# Designing a minibinder against a YCII-related protein

A lone aspartate is the only acidic residue at the site we are studying, where it shares a helical stretch with histidines, lysines and nonpolar side chains. The target is a YCII-related domain-containing protein from Polyporaceae, and our binder is a 63-residue minibinder.

Target sequence, possibly one domain of the protein: MSQADWTPPTYKHNYFLVYIPDVPNAQRSKHHDAHIKHSLPLIQNGTIKLGGALLPQTSKTTDPDVLKNVIGSWIILRAESIEKAWETIKQDPFYTSGEVWDTEKITVTPAYTGMPEVKFD

Starting binder: SEEELLEELRREIREIARKDPRGRGAAEYLLEAVDEAESGEKSIESLVKLVKIFIRLENYGAF

In silico complex, binder last:
Amino acid sequence: MSQADWTPPTYKHNYFLVYIPDVPNAQRSKHHDAHIKHSLPLIQNGTIKLGGALLPQTSKTTDPDVLKNVIGSWIILRAESIEKAWETIKQDPFYTSGEVWDTEKITVTPAYTGMPEVKFD
Amino acid sequence: SEEELLEELRREIREIARKDPRGRGAAEYLLEAVDEAESGEKSIESLVKLVKIFIRLENYGAF
Repeated sequence: MSQADWTPPTYKHNYFLVYIPDVPNAQRSKHHDAHIKHSLPLIQNGTIKLGGALLPQTSKTTDPDVLKNVIGSWIILRAESIEKAWETIKQDPFYTSGEVWDTEKITVTPAYTGMPEVKFD
Repeated sequence: SEEELLEELRREIREIARKDPRGRGAAEYLLEAVDEAESGEKSIESLVKLVKIFIRLENYGAF
């Protein structure tokens, strides 16, 4: 491969890191079914590429009870623009309920992964 | 067979919804996804992955 023909790979889609702290005493159990029902089609079609729970700074992910004290969500979200990413987030029952996600503390940042094949463990 | 696998997935999805009635909406979506796999509109591999994600989210709520 000559230097003149080589370009670094680019992804075909825009991805955003969404950081979502919870409100105090977030009602996750109350809104769980609606949140999962909303999320499954988005996971299936690749709009939600990856996601997980935020944990207190004292948490150890090697602890079997680690999910006992969830304090928010994080999502890698596919969207055509930052505006579209926000539209998607605002449709989530955890957002619309006003009782789970702290809508005033959400951040959405364009993100590029250098390690797309990494698996945990 | 594929037909047997799809029926087994339906049973599993329904059992999870029976144990936690608040998961019935998500289970209904997944049962439709099983129908789509049966018709050939979705791959069975894709369906199995989605059901595994559903089970994890129902048990742990880590999202």

Every structure and outcome here is a computed prediction, with no laboratory measurement behind it. Each trial changes the parent, meaning the best design so far. Changed residues always belong to the binder, and target residues are identified as such.

## 1. G23A and K42V

Q: G23 lies in helix 2 and K42 in a loop, with no contacts to assign because the starting binder has no reliable pose. Should we expect G23A with K42V to leave binding intact, or alter it?

A: Alter it, for the better, in the prediction. This becomes the parent. A23 only grazes target D33, and V42 target Q44, which explains little. Alanine may steady the helix, but the changes are not tested apart.

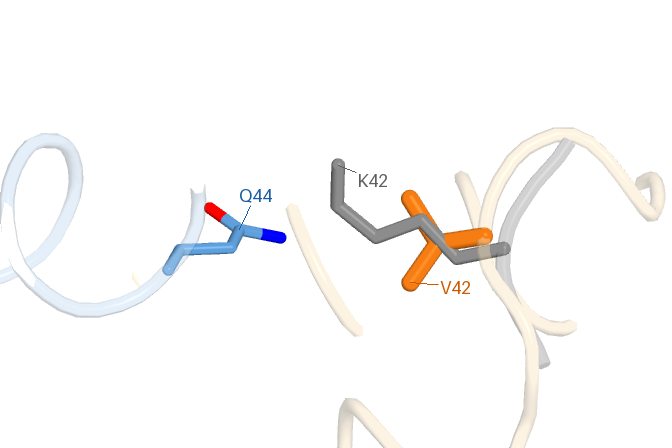
K42V beside target Q44, with the old side chain gray, the new one orange and target residues blue, as in every close-up. In every panel, a dashed line is a polar contact in that particular model; only those that persist from model to model count as bonds in the text.

## 2. L50E

Q: L50, in helix 3, rests against target L40, I43 and Q44. How does L50E affect the modelled bound state?

A: It is greatly destabilised, and the parent stays. No credible pose remains. A carboxylate is probably costly to bury against leucine and isoleucine.

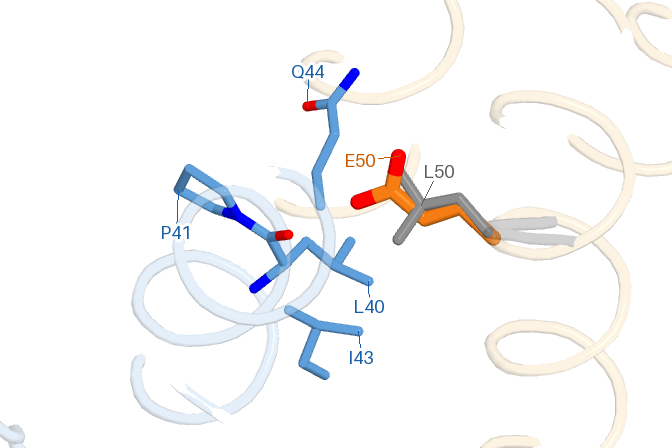
L50E laid onto the parent's pose, with target L40, P41, I43 and Q44.

## 3. L30M and F54L

Q: L30 in helix 2 and F54 in helix 3 both lean on target L40. Is the binder predicted to bind better with L30M and F54L?

A: No, far worse, with no dependable placement. Both replacements are nonpolar, so shape may matter around target L40, though either change could be responsible.

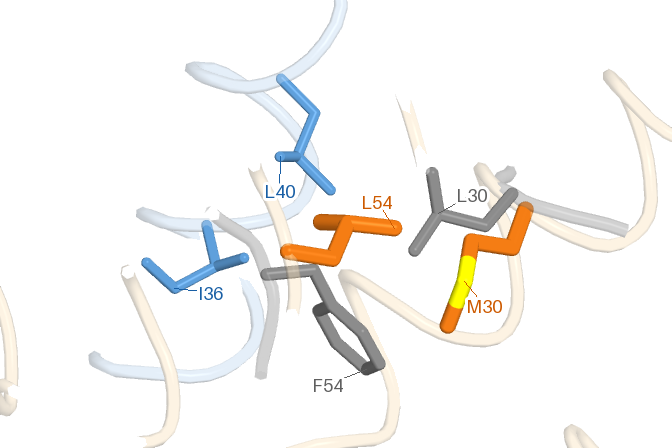
F54L and L30M with target I36 and L40.

## 4. Y60F and A62R

Q: Y60 in helix 3 and A62 in the terminal loop both sit against target L67. Would swapping the parent for the Y60F, A62R variant be a predicted improvement?

A: No, a setback. F60 now only brushes target L67. R62 trades that contact for a backbone-to-backbone hydrogen bond with target A53, and binder F63 gains packing on target I43. The looser hold on target L67 may outweigh those gains.

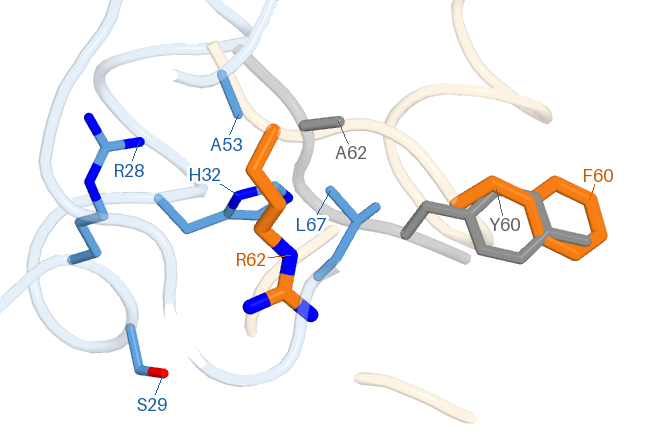
A62R and Y60F with target R28, S29, H32, A53 and L67.

## 5. L50Y

Q: Take L50 again, lying against target L40, I43 and Q44. What affinity shift is expected from L50Y?

A: A large decrease, and the pose becomes uncertain. Tyrosine is bulkier and more polar than leucine. Together with glutamate, it suggests that this patch is selective about both shape and polarity.

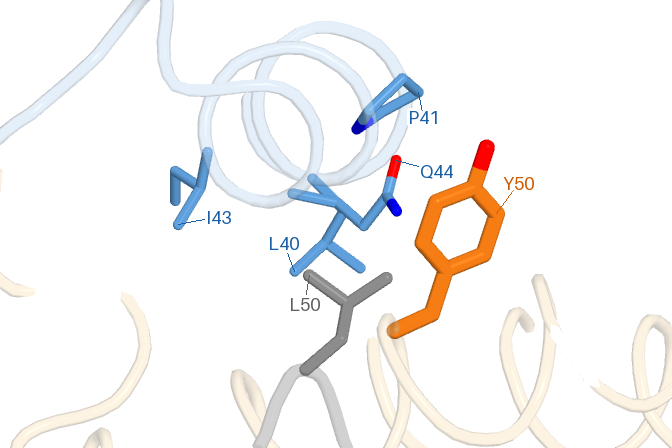
L50Y with target L40, P41, I43 and Q44.

## 6. E28Q and E58D

Q: E28 in helix 2 grazes target K37, while E58 in helix 3 packs against target H32 and hydrogen-bonds to it. Should E28Q with E58D leave predicted binding intact?

A: No, they weaken it. Q28 has no lasting target contact and D58 scarcely reaches target H32, although the backbone of binder R24 gains a hydrogen bond to target D33. Aspartate's shorter reach may contribute, as may the loss of a negative charge near target K37.

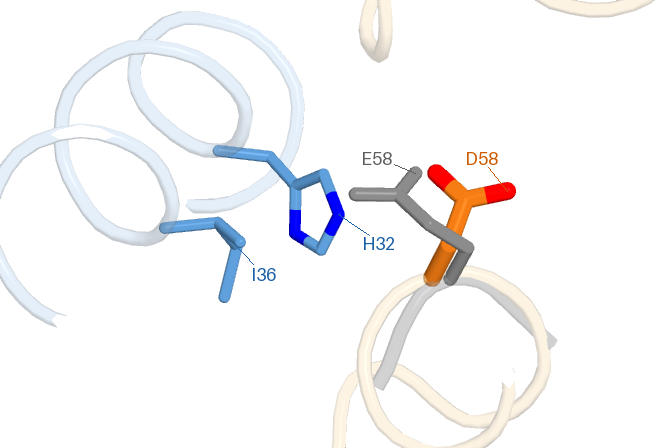
E58D with target H32 and I36.

## 7. L50I and F54L

Q: L50 covers target L40, I43 and Q44, and F54, a turn along the helix, also meets target L40. What do L50I and F54L do to the computed bound state?

A: They destabilise it severely, leaving no trustworthy pose. Isoleucine branches closer to the backbone and may fit differently. But F54L also appears in trial 3, so we cannot single out isoleucine.

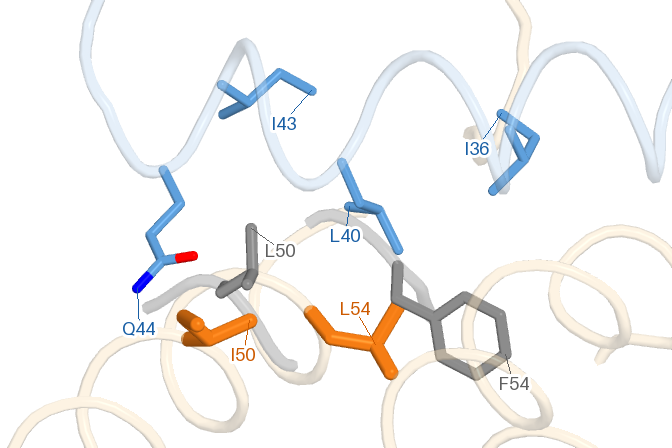
L50I and F54L with target I36, L40, I43 and Q44.

## 8. A26S

Q: A26, in helix 2, packs against target I36 and makes a backbone hydrogen bond to target D33. Does the model favor binding with A26S?

A: Yes, predicted binding is better, and this is the new parent. S26 hydrogen-bonds to the backbone of target K37. Binder R22 gains packing and a salt bridge with target D33, while binder D20 comes near that like charge. Binder G25 loses its backbone bond to target D33, and E58 loses its hold on target H32. The small hydroxyl seems to reseat helix 2 with a net benefit.

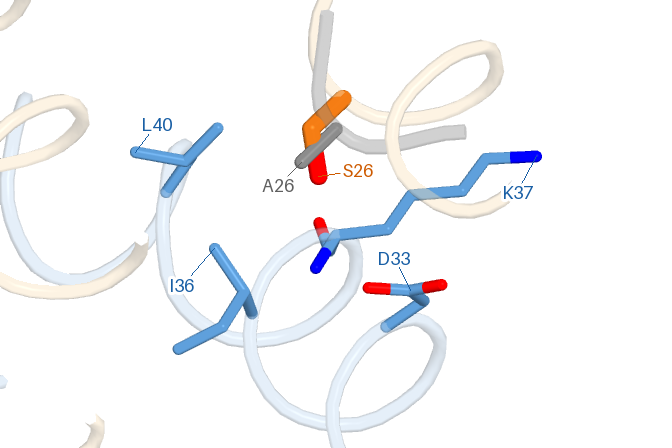
A26S with target D33, I36, K37 and L40.

## 9. F54Q and F63S

Q: F54 lies on target I36 and L40. The terminal F63 nestles among target H35, S39, I48, G51 and I75, its backbone bonding to target R28 and H35. Would F54Q with F63S improve on the parent's predicted binding?

A: No, it is a major setback, without a convincing pose. Both rings give way to smaller polar groups, probably sacrificing much buried nonpolar surface. Their separate costs are unknown.

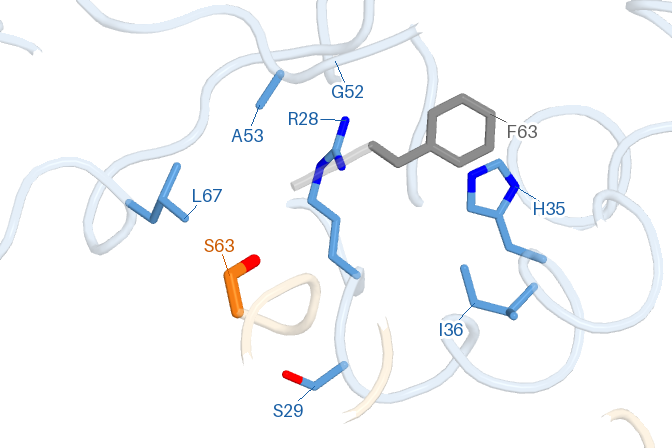
F63S laid onto the parent's pose, with target R28, S29, H35, I36, G52, A53 and L67.

## 10. G25W and Y29D

Q: In helix 2, G25 skims target K37, while Y29 lies across target L40, P41 and Q44 and hydrogen-bonds to that glutamine. What happens to expected affinity with G25W and Y29D?

A: It falls steeply, and no reliable pose survives. Tryptophan may crowd the facing helix, and aspartate cannot supply tyrosine's broad nonpolar face. Either could be enough.

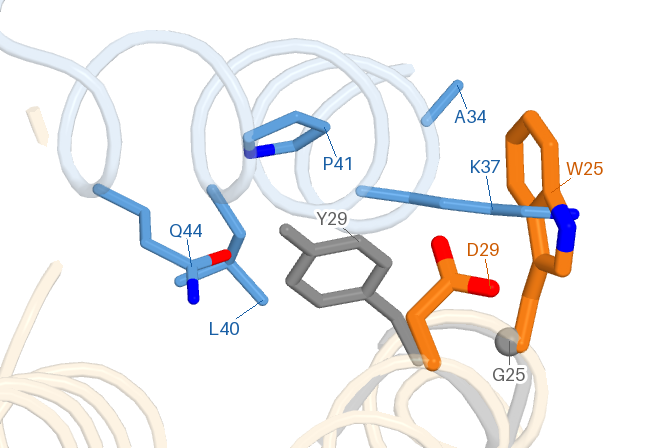
Y29D and G25W laid onto the parent's pose, with target A34, K37, L40, P41 and Q44.

## 11. A62W

Q: A62, in the terminal loop, touches target L67. Should we expect A62W to preserve binding, or shift it?

A: Shift it, much for the worse, in the model. W62 still packs against target L67 and adds a backbone-to-backbone bond with target A53, while binder F63 loses its backbone bond to target R28. These contacts hardly explain so large a drop. With the arginine of trial 4, it hints that bulk here disturbs the tail.

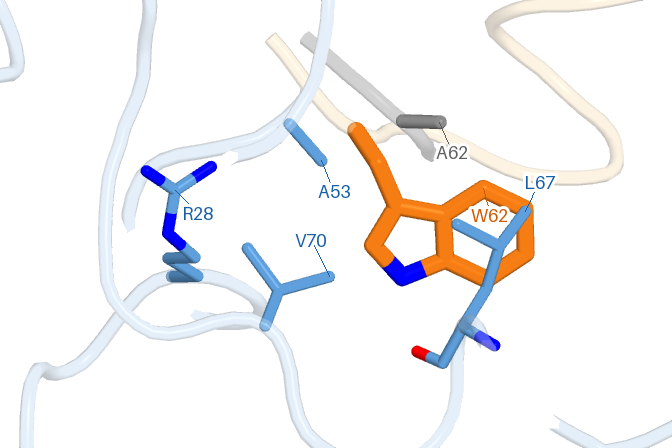
A62W with target R28, A53, L67 and V70.

## 12. L50S and E58N

Q: L50 packs against target L40, I43 and Q44, and E58 now sits near the like charge of target D33. How does the modelled complex respond to L50S and E58N?

A: It is strongly destabilised, with no clear pose. Any relief of repulsion is probably swamped by serine's poor coverage of the nonpolar patch, though neither change is isolated.

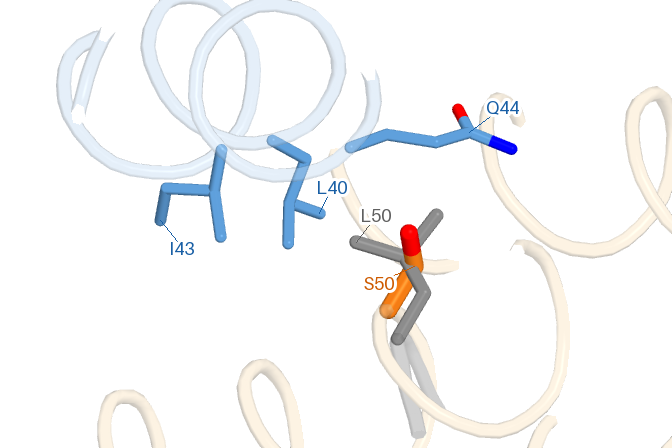
L50S with target L40, I43 and Q44.

## 13. D20N and G61K

Q: Both positions are in loops, D20 near the negative charge of target D33 and G61 lightly touching target R28 and H32. Is binding predicted to be better with D20N and G61K?

A: Yes, far better, and this becomes the parent. N20 hydrogen-bonds to target D33, and K61 packs against target H32. Binder E58 regains its hydrogen bond to that histidine, while the backbones of binder A62 and F63 bond to target A53 and S73, respectively. The amide plausibly turns repulsion into attraction, and lysine may settle the tail. The credit belongs to the pair.

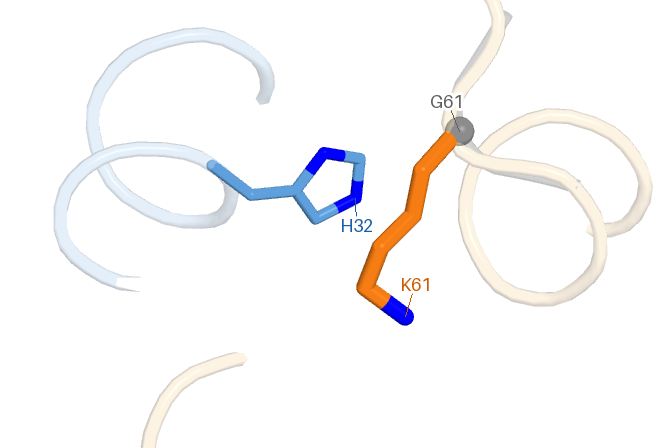
G61K beside target H32.

## 14. G25L and F63L

Q: G25 grazes target K37. F63 packs against target H35, S39, I48 and G51, with backbone bonds to target H35 and S73. Would exchanging the parent for the G25L, F63L variant help predicted binding?

A: No, it is a large step back. L63 keeps the backbone bonds but packs only against target G51. L25 meets target D33 and K37, and it joins binder R24 and S26 in hydrogen-bonding to that aspartate. Meanwhile binder N20 and R22 lose their contacts there, and Y29 its packing on target Q44. An underfilled pocket and a displaced helix 2 are both plausible causes.

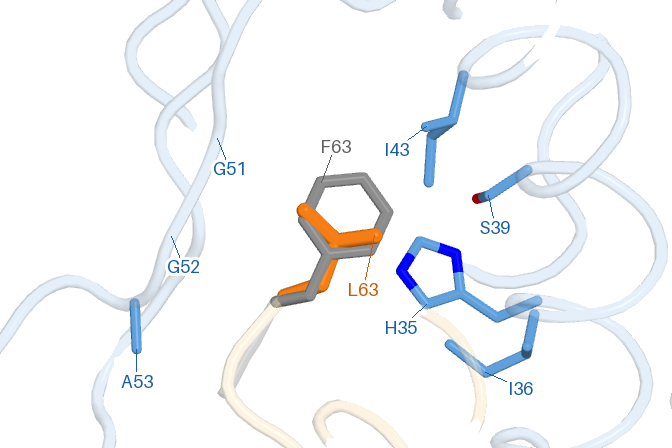
F63L with target H35, I36, S39, I43, G51, G52 and A53.

## 15. F54Y and E58K

Q: F54 rests on target I36 and L40, and E58 hydrogen-bonds to target H32 while lying near target D33. What is the expected effect of F54Y and E58K on affinity?

A: A large decrease. Y54 keeps the same packing partners, but K58 hardly touches target H32. Binder K61 gains packing and a hydrogen bond with target S29, while N20 loses its bond to target D33. The lost hydrogen bonds, or a hydroxyl in nonpolar surroundings, may be to blame.

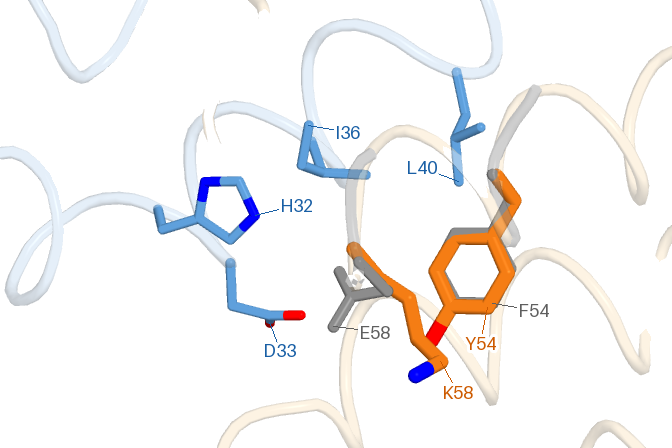
F54Y and E58K with target H32, D33, I36 and L40.

## 16. R22K and L50N

Q: R22 in helix 2 lies against target D33, and L50 against target L40, I43 and Q44. Should R22K with L50N leave modelled binding as it is?

A: No, they make it far worse, so the parent stands. K22 still packs against target D33. N50 hydrogen-bonds to target Q44 and the backbone of target L40, but packs only against the glutamine. Binder K61 gains contacts with target S29, while Y29 loses its packing on target Q44 and E58 its bond to target H32. Hydrogen bonds seem a poor substitute for leucine's fit, although R22K may contribute.

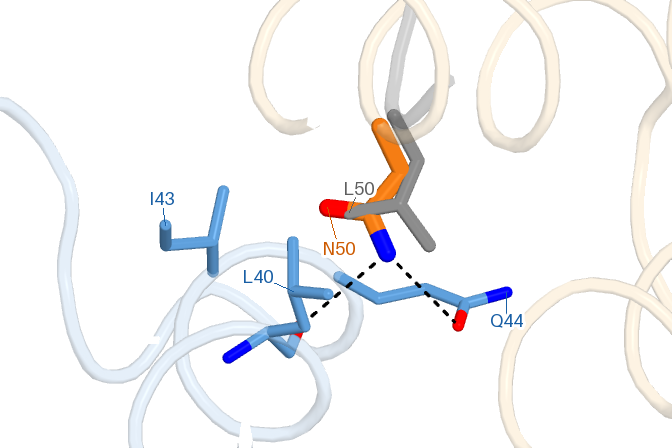
L50N with target L40, I43 and Q44.

## What this target wants

The overall best design comes from trial 13 and carries G23A, K42V, A26S, D20N and G61K. It has a confidently modelled interface and is predicted to bind far better than the start.

Final binder: SEEELLEELRREIREIARKNPRARGSAEYLLEAVDEAESGEVSIESLVKLVKIFIRLENYKAF

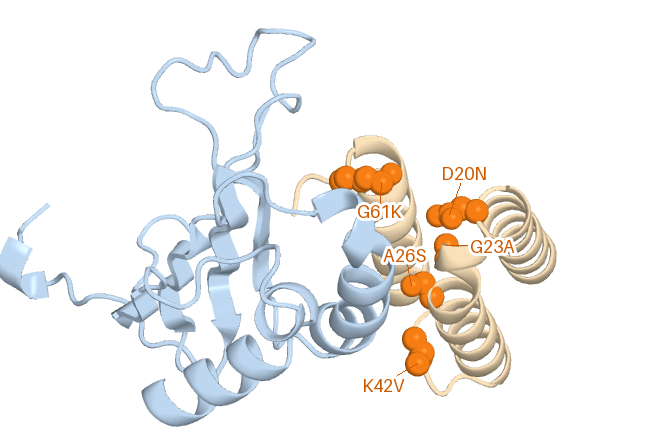
The whole final complex, with the target pale blue, the binder pale orange and side chains that differ from the start as orange spheres.

The predictions favor a closely fitted nonpolar face over target I36, L40 and I43, supplied by binder Y29, L30, L50, I53, F54 and L57. Leucine at 50 has the firmest support, since every variant replacing it fares much worse. The case for rings at 29, 54 and 63 rests on paired changes.

Along the polar edge, they favor a small hydroxyl at binder position 26 for the backbone of target K37, and a neutral amide at 20 for target D33, with binder R22 alongside. Binder E58 and K61 offer long side chains that reach target H32. In the tail, binder Y60 and a small A62 meet target L67, while F63 fills the pocket by target H35, S39, I48 and G51.

The predictions argue against polar or reshaped side chains at binder position 50, bulk at 62 and, less certainly, bulk at 25 or an acid at 20. They also caution against giving up nonpolar packing merely to gain hydrogen bonds.